Designing a minibinder for an HTH hxlR-type protein

The target is an HTH hxlR-type domain-containing protein from Bacillales, with this sequence: MTSSPTTKHPDISLASCGYSRVLEIISNKWTSLVIYALENGSIRYGEMGRRIEGISKKMLTQTVRKLERDGLVQRHITPTVPPAVEYSLTPLGESLLLPMKELRQWARAHYASVEASRTAYDLANEKDSQSSTN

The starting minibinder has this sequence: MDEWDEFDAYIMALDFKELKEIFEEMGFEVEGKSQDELYEKMLENYKEFKEIGKKYYKRKLKQ

Modelled complex:
Amino acid sequence: MTSSPTTKHPDISLASCGYSRVLEIISNKWTSLVIYALENGSIRYGEMGRRIEGISKKMLTQTVRKLERDGLVQRHITPTVPPAVEYSLTPLGESLLLPMKELRQWARAHYASVEASRTAYDLANEKDSQSSTN
Amino acid sequence: MDEWDEFDAYIMALDFKELKEIFEEMGFEVEGKSQDELYEKMLENYKEFKEIGKKYYKRKLKQ
């Protein structure tokens, strides 16, 4: 009796993990706002803080460092006193702008249909319950 | 320069190694701490961290 080597197709397991992580990026409010703040070029950390209403230093810092770690954002440091630190999208980060736009457009065009379907489903279940009583 | 720009200038210019070195100068334990944990600690001790970070950055420029 012989056993064949098992081949794992990384597309299912890795796609599930990678897709979930990308969904976290585009669904996170602060992450999305930072990416959009950088779409037209580099800006200072402080300028992002002033432009993104309600963001705390903690949240902005965590957000840009997460994006930097993921290779979506890059830092540029000018060694003055004090230093000048600017952020910009990497080419990988720029490539995310189109998918984010497309998902937002789908939601704008179709989410009312999703809500209508949910309402009809819930209403039909209520009517089935009522019609079973005499 | 407002507080956003000052925070940016001396805090956001640091990498993880530099962050650890400054905490060691402040006397905090850094072994086994993640980058996120050190960042949270820095935010809790911002005034002291900023002043030591300024001195650290100026020393780095003299190299």

All structures and binding effects described here come from computation, not measurement.

What happens when the starting design, our initial reference, takes the mutation L14D? Predicted binding is reduced. L14 sits in a binder loop and hydrogen-bonds through its backbone to the target's R75, whereas the aspartate variant cannot be placed reliably on the target. Aspartate has the same backbone groups, so the leucine side chain may be needed to hold the loop in shape.

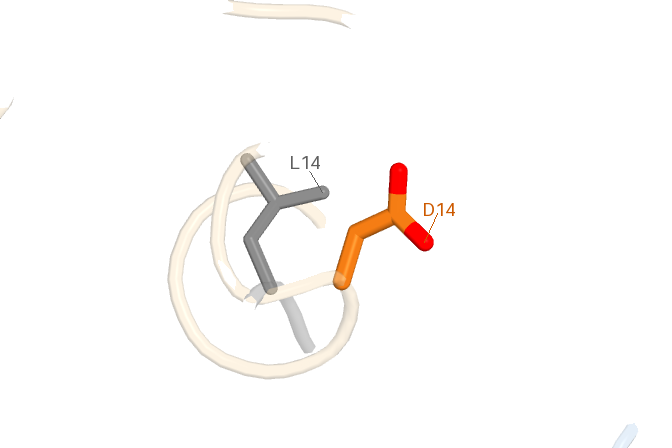
L14D, with no target residue close enough to draw; close-ups show the old side chain in gray, the new one in orange and target residues in blue. Dashes in these pictures mark polar contacts in a single prediction; the text counts only contacts that most of the models share.

How does L61I, in the binder's third helix, compare? Predicted binding is essentially unchanged. Leucine only grazes the target's P79 and V81, and isoleucine grazes V81. Elsewhere, binder E40 loses its salt bridge to target K58. Exchanging similar hydrophobic side chains at the fringe seems to matter little, and the reference stays.

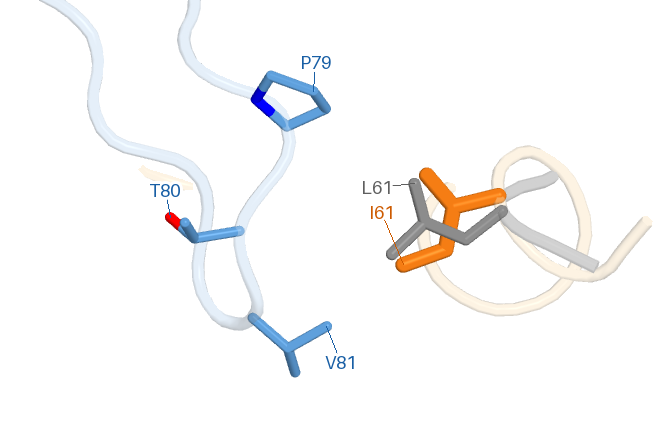
L61I beside target residues P79, T80 and V81.

What does A9N do in the binder's first helix? It is expected to help. Alanine rests against the target's P82 and P83. Asparagine lies against P83 and V85 and hydrogen-bonds to the backbone of P83. Binder E3 and I11 also gain backbone hydrogen bonds to target K57 and R65, respectively, while binder F7 and E40 loosen their contacts. A short polar side chain plausibly suits this spot because it can reach exposed target backbone. A9N becomes the reference.

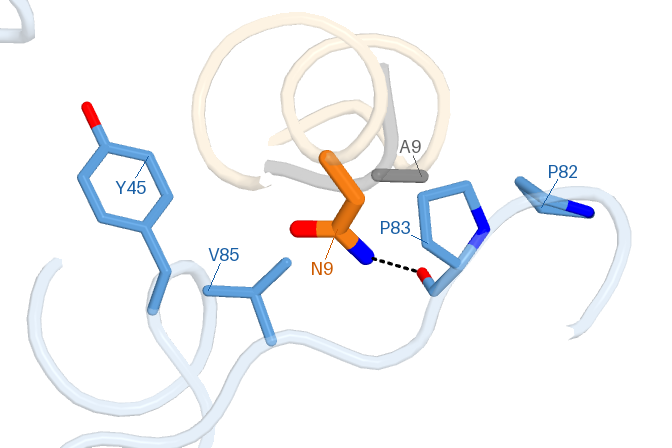
A9N with target residues Y45, P82, P83 and V85.

And E3F, in the binder's opening loop? Predicted binding is sharply reduced. Glutamate makes a backbone hydrogen bond to target K57, but with phenylalanine no dependable binding arrangement emerges. The contacts do not explain why, though a bulky, wholly nonpolar ring may be a poor fit for this loop.

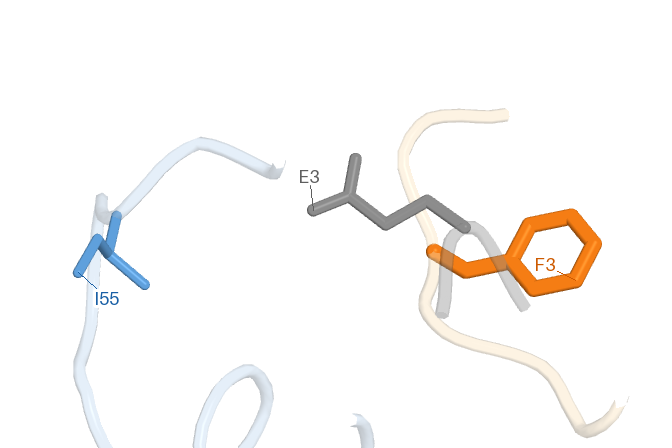
E3F near target residue I55.

What follows from W4E, next along the same loop? Predicted binding stays about level. Tryptophan spreads across the target's Y45, G46, G49, R50 and the stretch from I55 to K57, reaching L60 too, with hydrogen bonds to G49 and R50. Glutamate replaces all this with a salt bridge to K57, and binder E3 loses its hydrogen bond. The charge pairing may compensate, but the contacts do not readily explain so even a trade. The reference keeps W4.

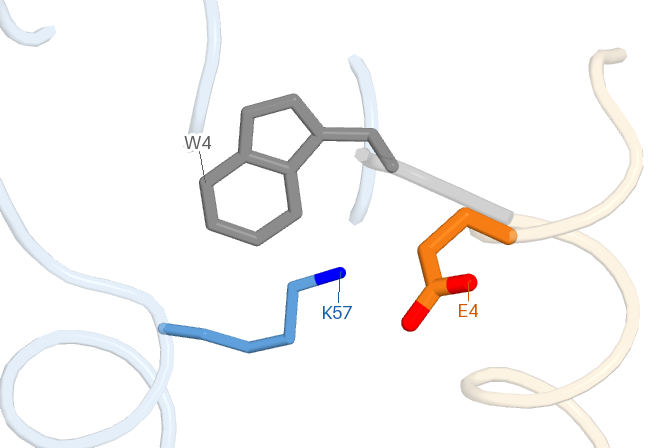
W4E with target residue K57, the old binder laid onto the new pose.

How does the first helix take Y10H? This mutation is expected to hurt badly. Tyrosine lies against the target's P82 and P83, and with histidine the binder's placement becomes uncertain. Aromatic rings stack well on proline, and the smaller, more polar histidine may cover this pair less well.

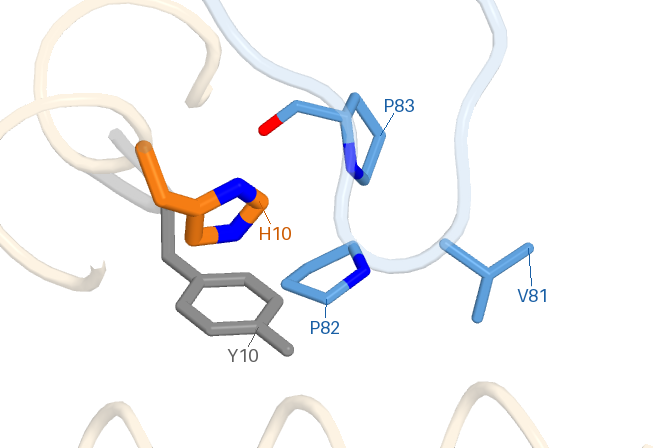
Y10H beside target residues V81, P82 and P83.

What about Y10F at the same position? Here too, predicted binding is greatly reduced. Phenylalanine keeps the ring that meets target P82 and P83, yet the complex has no reliable arrangement. Both replacements lack tyrosine's hydroxyl, which suggests that it matters, although the contacts reveal no target partner for it. Y10 stays.

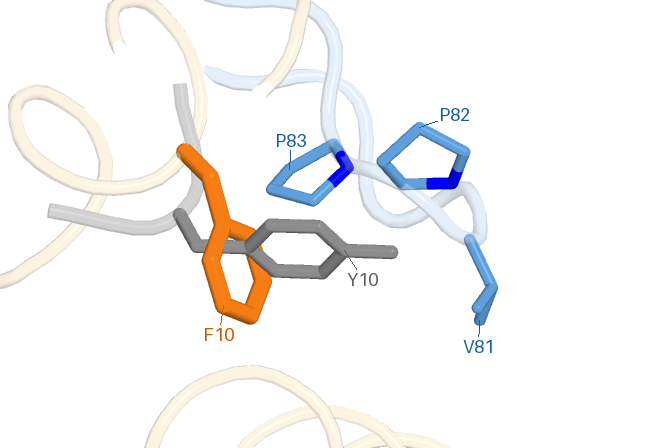
Y10F beside target residues V81, P82 and P83.

What is the effect of Y46W in the third helix? It is expected to hurt. Tyrosine just brushes target K57, and tryptophan has no lasting contact with the target. Binder Q35 and D36 gain contacts with target R65, but binder E3, I11 and L14 lose backbone hydrogen bonds to K57 or R65. The larger ring may shift the binder away from its earlier fit.

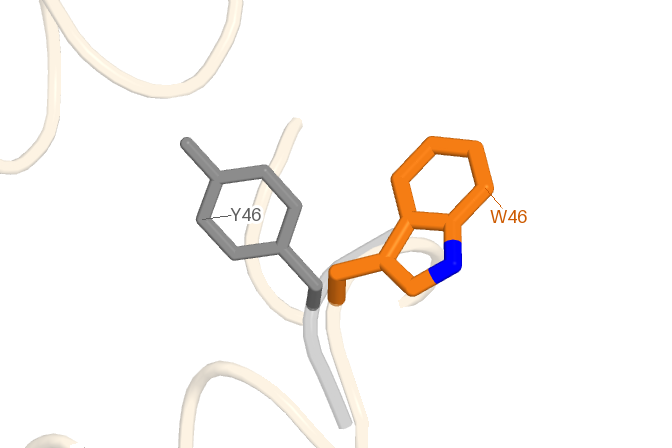
Y46W, the old binder laid onto the new pose, with no target residue close enough to draw.

Where does I11L, in the first helix, leave the design? Predicted binding is about the same. Isoleucine hydrogen-bonds through its backbone to target R65. Leucine makes no consistent target contact, while binder Y57 now leans on target T80. That hydrogen bond appears dispensable here, and the reference retains I11.

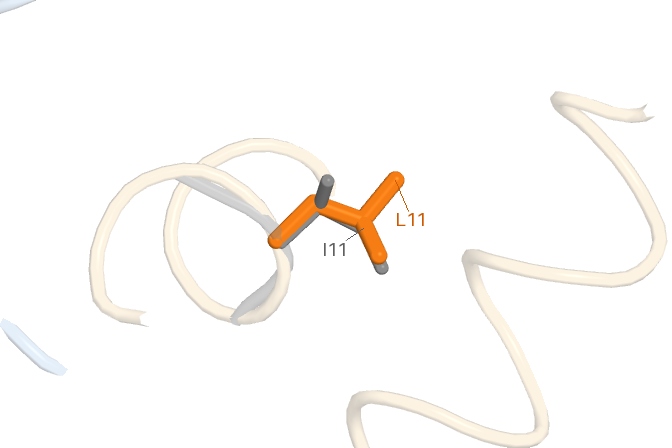
I11L, with no target residue close enough to draw.

What comes of E3D in the opening loop? It is expected to make little difference. Aspartate preserves glutamate's backbone hydrogen bond to target K57. A main-chain contact need not depend on side-chain length, which may be why shortening is tolerated. E3 stays.

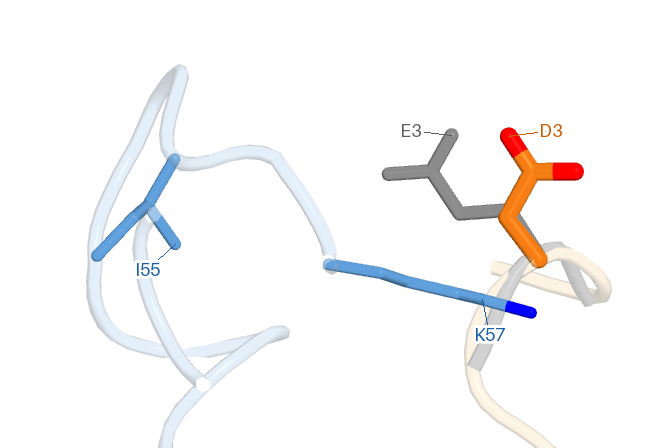
E3D near target residues I55 and K57.

How does L19D fare in the binder's second helix? Predicted binding is reduced. Leucine makes only glancing contact with target R65, and aspartate forms no stable interaction with the target despite that nearby positive charge. Binder I11 loses its hydrogen bond to R65, while binder K58 meets target V81. Leucine may mainly support the binder's own fold, a job that a charged side chain does poorly.

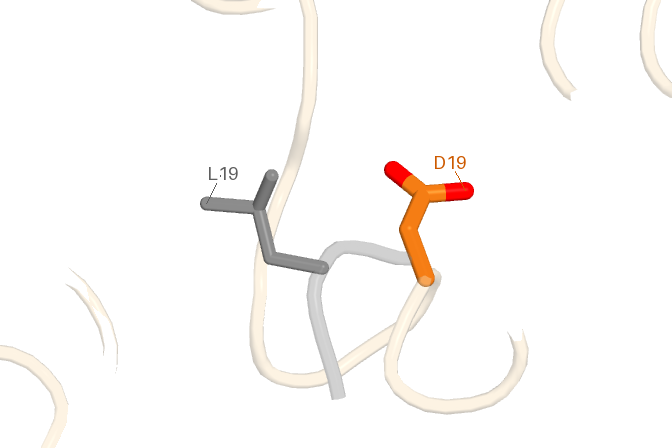
L19D, the old binder laid onto the new pose, with no target residue close enough to draw.

What does Y39I do in the third helix? Predicted binding is improved. Tyrosine leans on target R65 and hydrogen-bonds to it. Isoleucine gives up that bond but nestles against T61, Q62 and R65 along a target helix. Binder A13 gains a backbone hydrogen bond to target R75, and binder Q35 both touches R65 and bonds to its backbone. The compact, branched side chain probably lets the helices sit together more snugly. The reference is now A9N+Y39I.

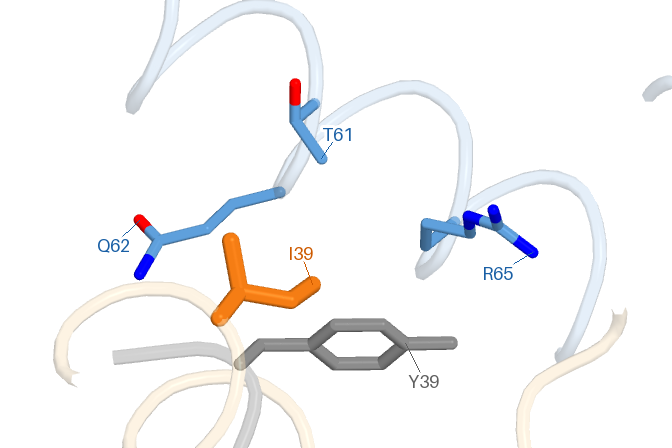
Y39I with target residues T61, Q62 and R65.

And L43F, one helical turn further along? It is expected to help. Leucine contacts the target's K57 and K58, and phenylalanine keeps both while reaching T61. Binder M12 gains a backbone hydrogen bond to target R65 and loses touch with target Y87. Lysines have long hydrocarbon stems, and a broad ring may cover these and the neighboring threonine more fully. A9N+Y39I+L43F becomes the reference.

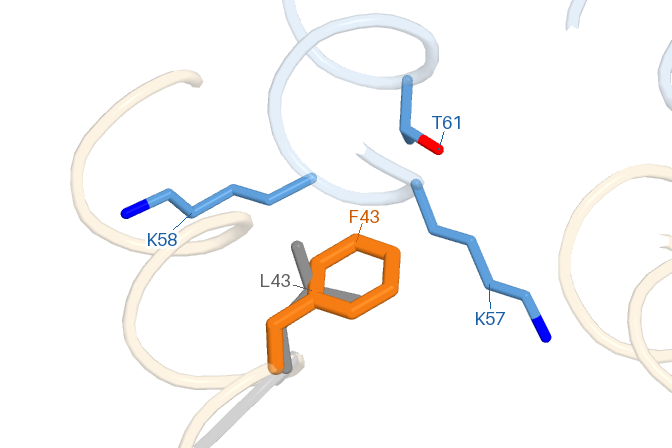
L43F with target residues K57, K58 and T61.

How does the opening loop respond to E3H? Predicted binding hardly moves. Histidine keeps the backbone hydrogen bond to target K57, so a negative charge seems unnecessary here. Of the residues tried at this position, the polar ones are interchangeable and only phenylalanine is costly. The reference keeps E3.

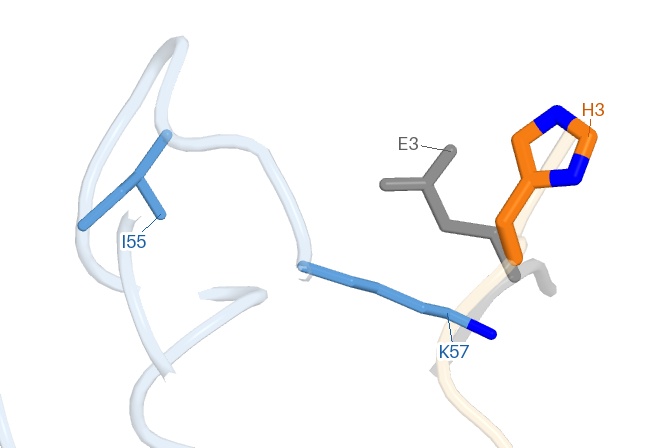
E3H near target residues I55 and K57.

What happens with N9D in the first helix? It is expected to be roughly neutral. Aspartate still lies against target P83 and V85, but hydrogen-bonds to the backbone of V85 instead of P83 and adds a salt bridge to target R44. Binder M12 and A13 lose backbone hydrogen bonds, and binder Y10 loses contact with target V81. Gains and losses may cancel, with either short polar residue suiting the site. N9 remains.

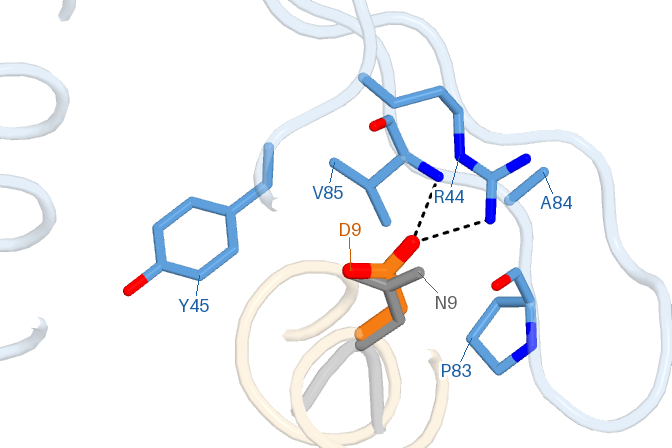
N9D with target residues R44, Y45, P83, A84 and V85.

What is the result of Y57R, late in the third helix? Predicted binding is strongly reduced. The binder's tyrosine hydrogen-bonds to the backbone of target T80 and rests on P83, while arginine finds no lasting partner on the target. Binder E3 and W4 also lose contacts, and new ones from binder D5 and F7 evidently do not compensate. A flexible, charged side chain probably cannot replace a rigid ring against this proline-rich loop.

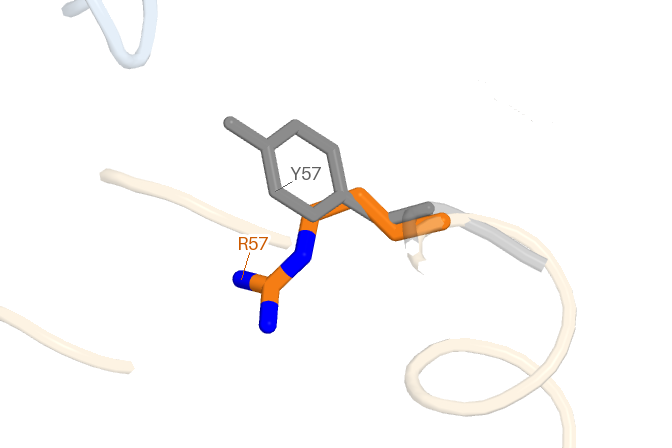
Y57R, the old binder laid onto the new pose, with no target residue close enough to draw.

What does D2H do in the opening loop? Predicted binding is practically unchanged. Aspartate forms a salt bridge with target R50, and histidine makes no persistent target contact. A charge pair so near the end of the chain is probably exposed to water and worth little. The reference keeps D2.

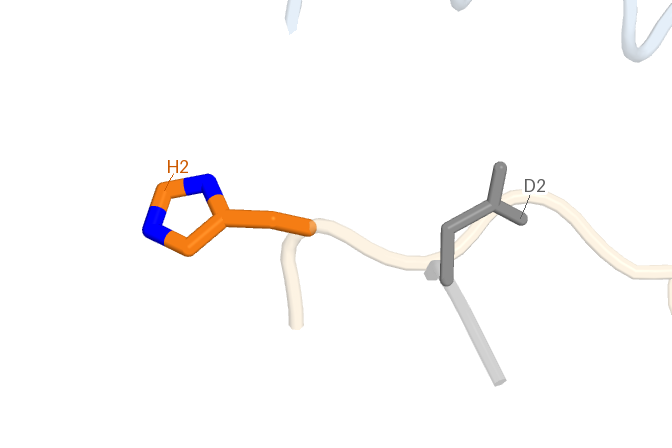
D2H, the old binder laid onto the new pose, with no target residue close enough to draw.

The best design overall is A9N+Y39I+L43F. Its predicted binding is greatly improved over the start, and its interface is modelled with confidence. Its sequence is: MDEWDEFDNYIMALDFKELKEIFEEMGFEVEGKSQDELIEKMFENYKEFKEIGKKYYKRKLKQ

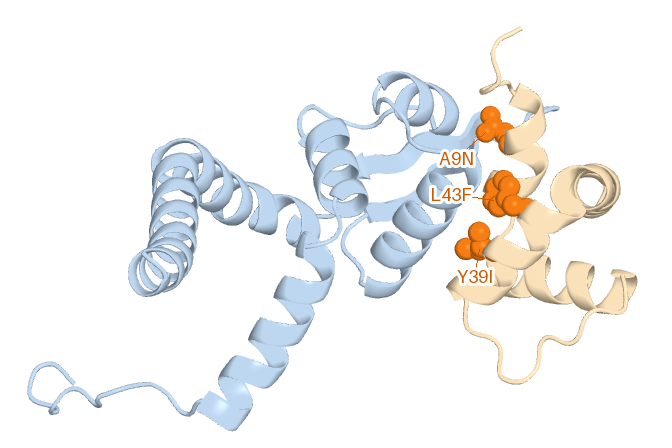
The final complex, with the target in pale blue, the binder in pale orange and the side chains that differ from the start as orange spheres.

What does this target want from a binder? Around its loop from T80 to P83, the predictions favor tyrosine at binder positions 10 and 57, together with a short polar residue, asparagine or aspartate, at position 9 to reach the backbone of P83 or V85. Along the target helix from K57 to R65, they favor fitted hydrophobic side chains: compact isoleucine at binder position 39 and broader phenylalanine at 43. Between these patches, the backbone of binder residues 11 to 14 hydrogen-bonds to the target's R65 and R75.

The predictions are more permissive in the binder's opening loop, where D2 can give up its salt bridge, position 3 accepts several polar residues and even W4 can become glutamate. Conservative swaps at binder positions 11 and 61 are also tolerated. They argue against replacing the binder's L14 or L19 with aspartate, placing phenylalanine at position 3, enlarging Y46 to tryptophan, exchanging Y57 for arginine, or changing Y10 even to a close aromatic relative.